# Shaping a minibinder for a hemerythrin-like protein

Our target is a hemerythrin-like domain-containing protein from Bacteroidota.

Target sequence: MALKRDEALQPLSRQHHQGLLVSLFLSNGLKKGVASKPMRDFILQFWQDDLLKHFEAEEQVLVPFAKPYAILEPLITRMLLEHQQIVLLINRINNEARAEQLETIKEFADKLEQHIRFEERELFEQMQISLSAEDMSVLNFAFSAQTEKDFCVRYPDKFWE

Starting minibinder: NKSKEIGKEFVRKIVEAMGLSEKDVGKLSDSSKEFLKELGKLPNPMPKLSDEKIIATFDYKIKNTKDPELKKILKFVKNYLLQ

Folding the sequences together gives this model.
């Protein structure tokens, strides 16, 4: 069943779909016994090209719009914490020895999926309920004219296939 | 409809405050024209938005545009709304 997502949040939800594909492809690579290097390179490129900007949009735009609503406070706090946790995993993958990278890659894939599901099922749902129509119109304006990138389509080494 | 007319009036006041004629607007970049069109879709009156929301919105758009003409317009509109 298609998720009913407010137009203002649809750009972020499309980015979430790419993130879910990233998680799935990593899980498939792990199952197939793919070496850590191709999967590590994939994660680092995803961070640099897409995920960093996605976190910035959520932190710099959604947080100020959510701040007046007490019901959103614990959800925003969780989002910010999970962003920090994901960044720490990316830093570990970038810096640790190869022997440890496969475990960290699995942890990243699982955390990314859980985080996206939290944002879609809890945070974005509650934002649509809580924010005014005016707030949603301004969010739609803030995110308009953004070029959407299909990261997984563009990435050349399809190790998960 | 009334929402569309309110948005057009808001953009007209912004363009006037910038000192631009209709002819001058026609000379703007495509991205600047698209911004003004999108701005006209916003609900008016904008005074219901807090300064923090205005700053967040415009700073994000400024950061994410490459067009120097549009950056200048975005900064002008941000300051117009905050006064």
């Amino acid at each position: 069943m298609a998720l009913k997502r407010d137009e203002a949040l649809q750009p972020l939800s499309r980015q979430h779909h790419q993130g879910l594909l990233v998680s799935l492809f990593l899980s498939n690579g792990l199952k197939k016994g793919v070496a850590s290097k191709p999967m590590r390179d994939f994660i680092l490129q995803f961070w640099q090209d897409d995920l960093l900007k996605h976190f910035e949009a959520e932190e710099q735009v959604l947080v100020p719009f959510a701040k007046p609503y007490a019901i959103l406070e614990p959800l925003i706090t969780r989002m910010l914490l999970e962003h920090q946790q994901i960044v720490l995993l990316i830093n570990r993958i970038n810096n640790e020895a190869r022997a440890e990278q496969l475990e960290t890659i699995k942890e990243f894939a699982d955390k990314l999926e859980q985080h996206i599901r939290f944002e879609e099922r809890e945070l974005f749902e509650q934002m649509q309920i809580s924010l005014s129509a005016e707030d949603m119109s301004v969010l739609n304006f803030a995110f308009s004219a953004q070029t959407e990138k299909d990261f997984c389509v563009r990435y050349p080494d399809k190790f998960w296939e | 409809n009334k929402s569309k007319e309110i948005g057009k009036e808001f953009v007209r006041k912004i363009v006037e405050a910038m000192g631009l004629s209709e002819k001058d607007v026609g000379k703007l970049s495509d991205s600047s024209k698209e911004f003004l069109k999108e701005l006209g879709k916003l609900p008016n009156p904008m005074p219901k938005l807090s300064d923090e929301k205005i700053i967040a919105t415009f700073d994000y758009k400024i950061k994410n545009t490459k067009d120097p003409e549009l950056k200048k317009i975005l900064k002008f509109v941000k300051n117009y709304l905050l006064q």

Every structure and every effect on binding here is a computer prediction, with nothing measured at the bench.

## The binder's fourth helix

We begin with P43L+Y60Q, and the predicted hit is comparable to the starting binder. The binder's P43, in a loop, rests against target S137, while leucine there finds no lasting partner. On the fourth helix, Y60 lies across target A57, V61 and F143. Glutamine keeps those partners and adds A142, and nearby the binder's N64 picks up a hydrogen bond to that alanine's backbone. Gains and losses may simply cancel. The starting sequence remains our working design.

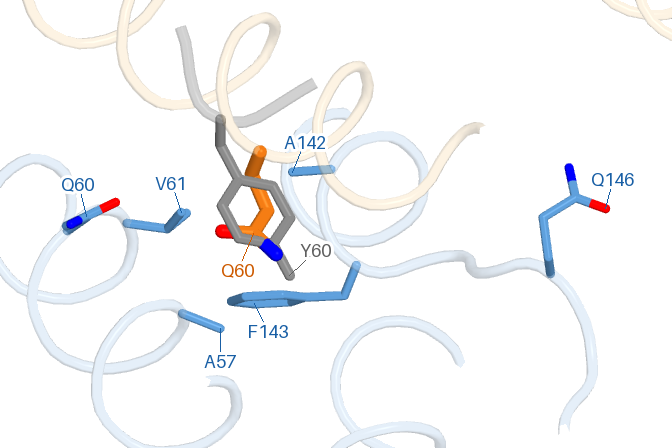
Y60Q beside target A57, V61, A142 and F143, with the old side chain in gray, the new one in orange and target residues in blue. Here and below, any dashes link polar atoms that lie close in one sampled model; only those that persist from model to model count as bonds in the text.

Now take T57Y. Its predicted affinity for the target drops sharply. The small threonine, also on the fourth helix, tucks against target F141 and A142. Tyrosine reaches V138 as well, but the binder's K61 loses its hold on F141, including a backbone hydrogen bond, and P43 leaves S137. The ring is probably too big for this spot and displaces its neighbors.

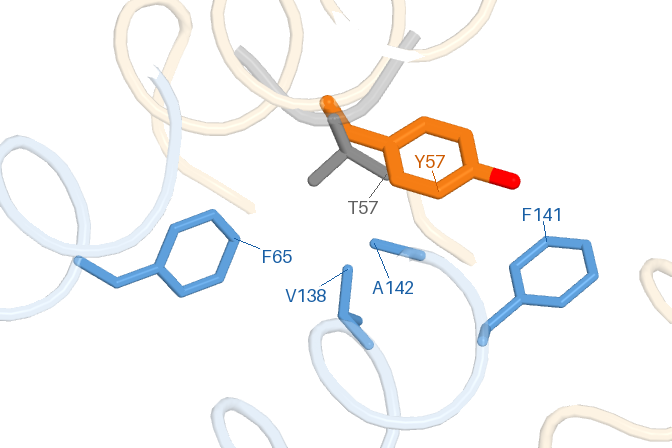
T57Y with target F65, V138, F141 and A142.

One position back, A56I loses to the working design on predicted affinity. Alanine sits against target P64, and isoleucine touches both P64 and V61. So the added contact does not explain the loss. Perhaps a branched side chain fits awkwardly where a methyl group is enough.

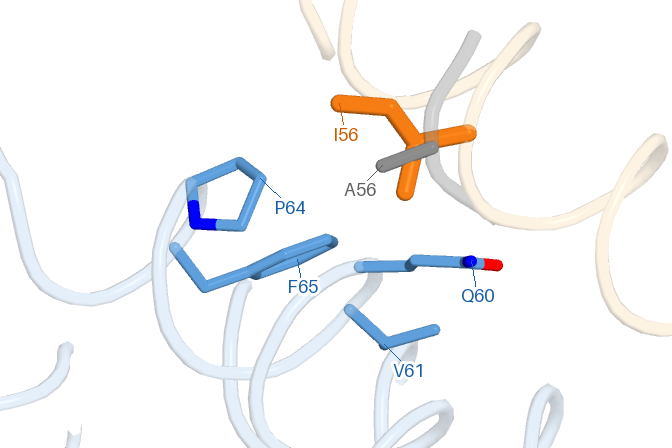
A56I facing target V61, P64 and F65.

## The connecting loop and its flanking helices

For L49M, the modelled affinity holds steady. This leucine, in the loop leading into the fourth helix, packs against target V138. Methionine does the same and stretches to F65. Either nonpolar chain seems able to cover the patch, and we keep leucine.

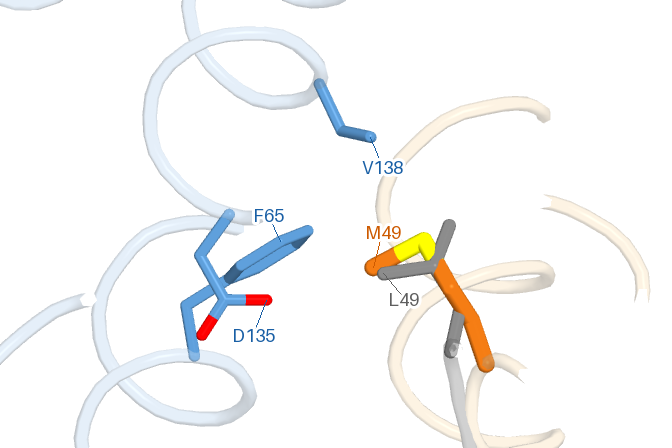
L49M near target F65, D135 and V138.

The binder with L39F+K53V is predicted to be about as strong a hit as the working design. On the third helix, position 39 meets target F141 as either leucine or phenylalanine. On the fourth, the binder's K53 lies against target F65 and forms a salt bridge with D135. Valine keeps the packing but has no charge to offer. Either the bridge is dispensable here or the new phenylalanine compensates. Neither swap is carried forward.

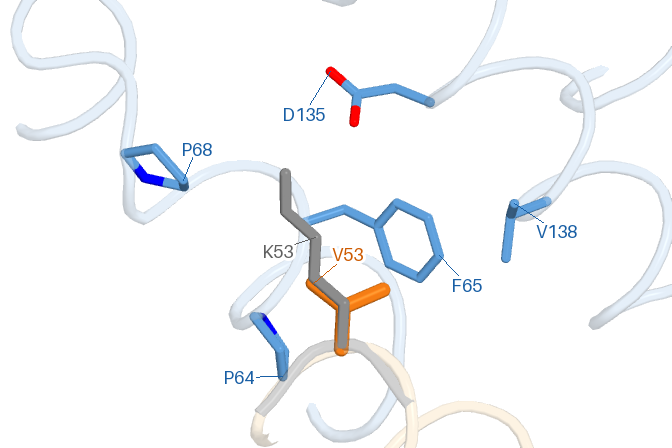
K53V with target P64, F65 and D135.

With K48I, computed affinity is maintained. The loop lysine only grazes target E134, whereas isoleucine settles against it. That closer approach brings no clear benefit, so lysine stays.

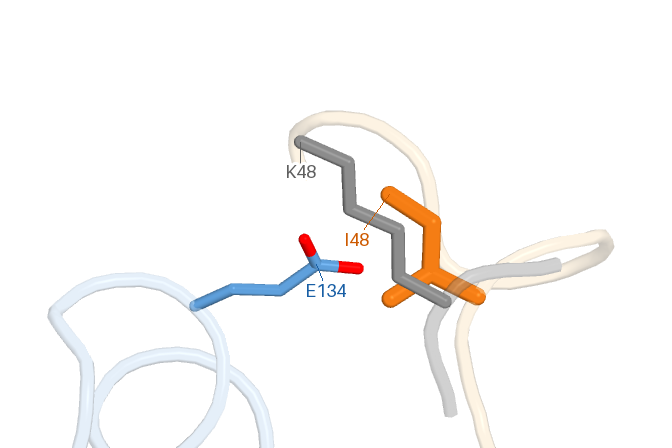
K48I next to target E134.

Against the working design, F35Y+K48I loses heavily on predicted affinity. Isoleucine again meets target E134, and since that swap is neutral alone, suspicion falls on F35Y in the third helix. Both the old and new rings touch target F141, but the binder's L39, L42 and T57 now all lose contact with it. The added hydroxyl may be hard to accommodate in this greasy cluster, disturbing the way the binder cups F141.

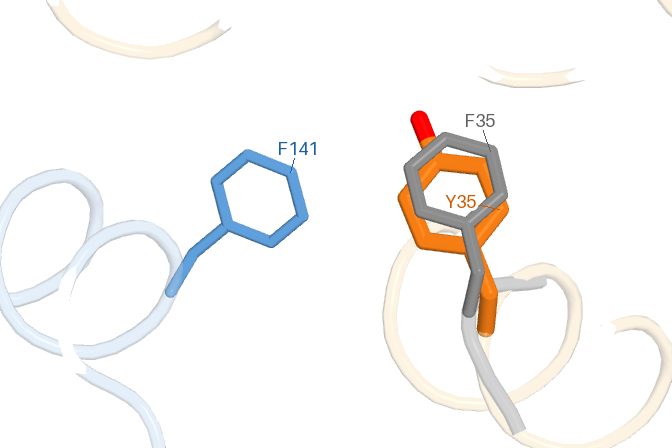
F35Y next to target F141.

## Around the target's F141 and F143

For T57V+Y60F, the predicted affinity improves. Valine is about the size of threonine, with a methyl replacing the hydroxyl. It keeps target F141 and A142 and adds F65. Phenylalanine covers target A57, V61 and F143, just as tyrosine does. Each swap removes a polar group from a largely nonpolar surface while preserving shape, which plausibly makes burial easier. We cannot divide the credit between them. Both go into the working design.

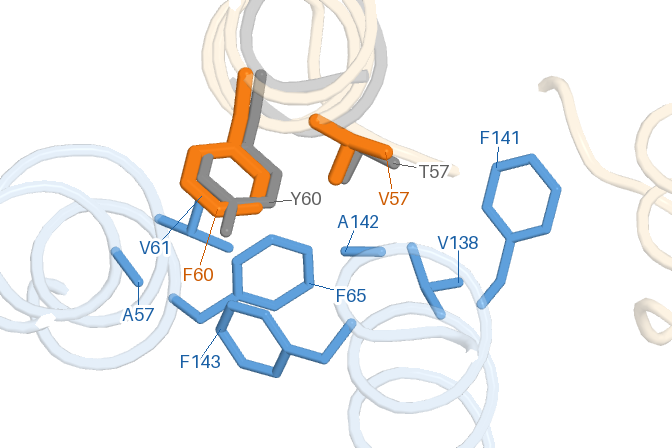
T57V+Y60F against target A57, V61, F65, F141, A142 and F143.

Adding E38H gives a comparable predicted hit to that new working design. Glutamate and histidine both lean on target F141 from the third helix. The negative charge appears to matter little here, and we leave the glutamate in place.

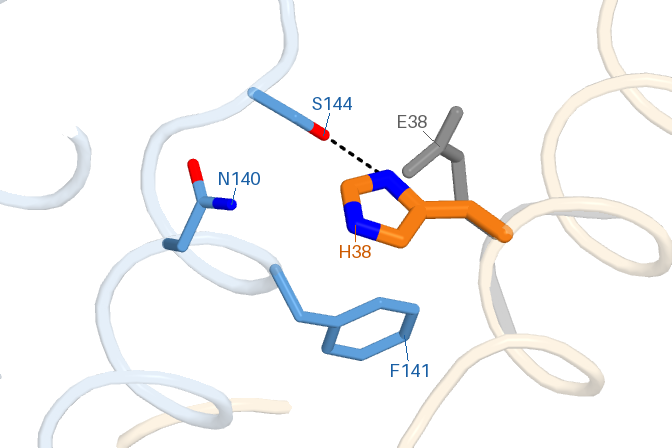
E38H near target N140, F141 and S144.

With K61E, the modelled affinity decreases. This lysine on the binder's fourth helix packs against target F141 and A142 and donates a hydrogen bond to the F141 backbone. Glutamate barely brushes A142, and the binder's P43 also slips off S137. The chemistry offers a likely reason: glutamate is shorter, and its carboxylate cannot donate to a backbone carbonyl.

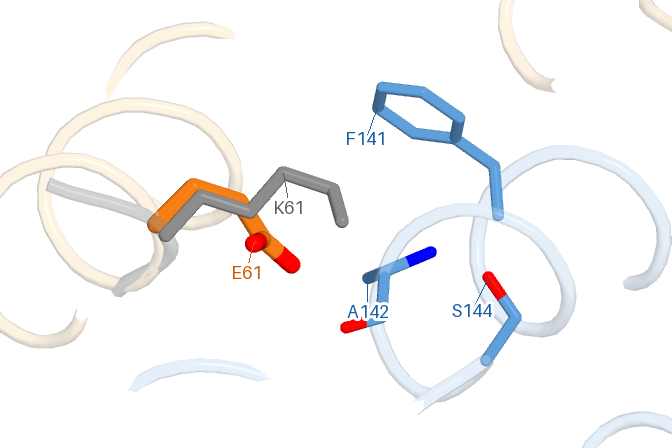
K61E beside target F141, A142 and S144.

The V57L+F58N variant loses by a wide margin on predicted affinity. Leucine keeps target F141 and A142 but trades F65 for V138. The binder's F58 only skims F141, and asparagine makes no stable contact. Recall that tyrosine at 57 also reaches V138 and fares poorly, so size may again be the problem. But removing an aromatic ring at 58 could also weaken the binder's own core, and this design cannot separate the two.

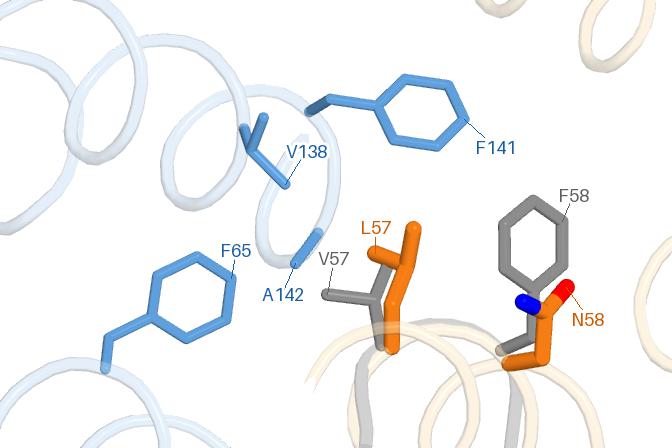
V57L+F58N with target F65, V138, F141 and A142.

## Around the target's E134 and D135

For K48G, the computed affinity holds steady. Removing the side chain ends the binder's faint contact with target E134 at no evident cost, which suggests this lysine contributes little. The working design is unchanged.

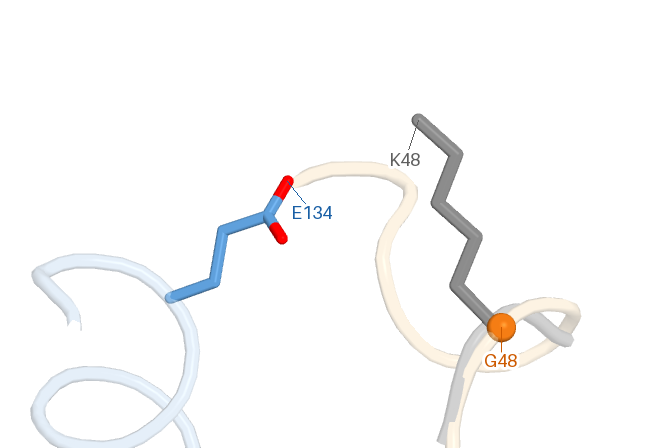
K48G near target E134.

The binder with K53S is predicted to be a much weaker hit than the working design. Serine still touches target F65, but the salt bridge to D135 is gone. Remember, though, that valine also gives up the bridge and ties, albeit alongside L39F and in the earlier working design. So charge may be only part of the story. Lysine and valine both offer hydrocarbon surface to F65, and small, polar serine offers very little.

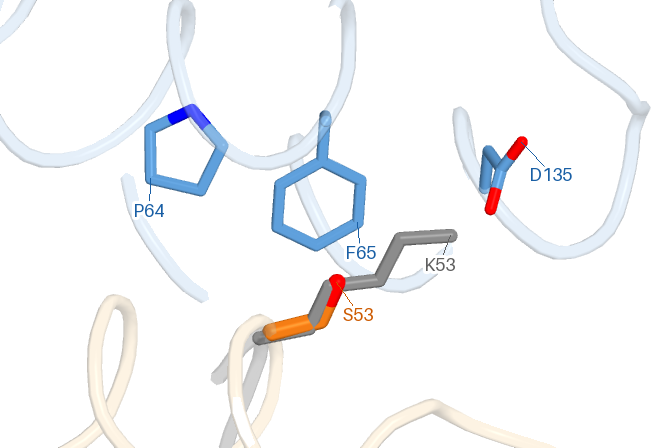
K53S with target P64, F65 and D135.

With K48L, predicted affinity is maintained. Where lysine brushes target E134, leucine makes no persistent contact. Elsewhere, the binder's E52 comes to rest on target K67, without a noticeable payoff. Position 48 looks indifferent to these swaps, and we retain lysine.

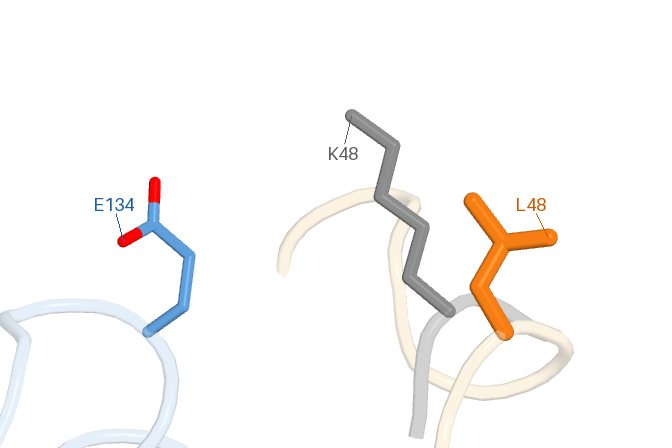
K48L near target E134.

Against the working design, P45V wins on predicted affinity, and by a large margin. The loop proline hardly reaches target E134. Valine packs against it, while the binder's P43 lets go of S137. That exchange seems too modest to explain the gain, especially as isoleucine at 48 also packs on E134 to no effect. Replacing proline frees the backbone, so the loop may seat itself better, though that is an inference. We carry this swap forward.

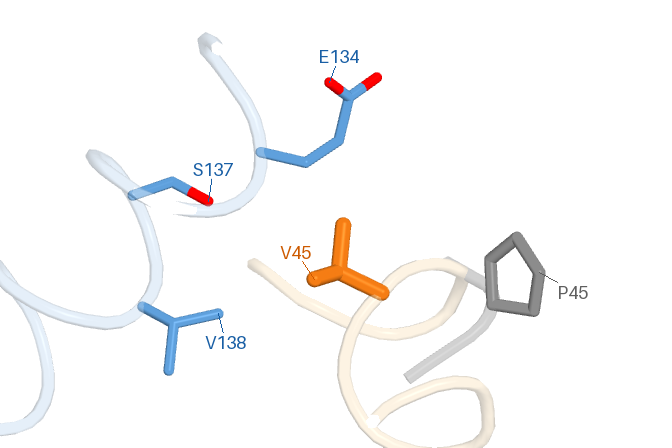
P45V beside target E134, S137 and V138.

## What this target wants

The best design overall is P45V+T57V+Y60F, predicted to bind far better than the starting binder, with a confidently modelled interface.

Final sequence: NKSKEIGKEFVRKIVEAMGLSEKDVGKLSDSSKEFLKELGKLPNVMPKLSDEKIIAVFDFKIKNTKDPELKKILKFVKNYLLQ

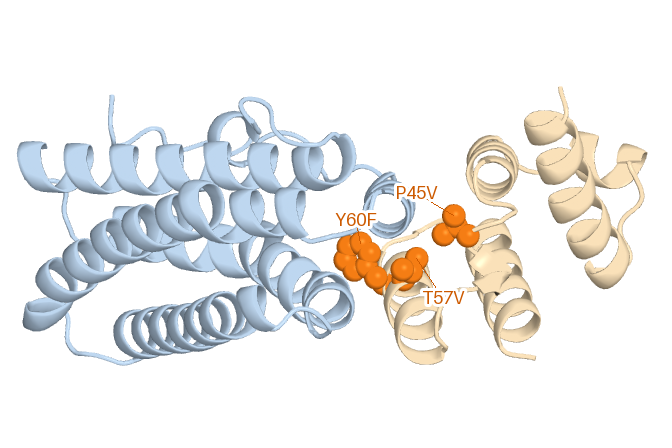
The final complex, with the target in pale blue, the binder in pale orange and the side chains changed by P45V+T57V+Y60F as orange spheres.

The predictions favor a closely fitted, mostly nonpolar surface centered on target F141. The binder surrounds that ring with F35, E38, L39, L42, V57, F58 and K61. Beside it, the favored pairing is a compact valine at 57, reaching target F65 and A142, with phenylalanine at 60 over target A57, V61 and F143. Position 56 does best staying small against target P64. In the loop, the models prefer valine to proline at 45 and accept leucine or methionine at 49, over target V138.

Among the binder's charged residues, keep K61 for its hydrogen bond to the F141 backbone. K53 usefully combines packing on target F65 with a salt bridge to D135. The final model also pairs binder E52 with target K67 and binder K63 with target E56, although no swap tests either. Position 48 is permissive, and 38 tolerates histidine.

The predictions argue against extra bulk at 56 or 57, a hydroxyl on the ring at 35, serine at 53 and glutamate at 61. On this surface, touching more of the target is not enough: the favored side chains fit without unsettling the cluster around F141.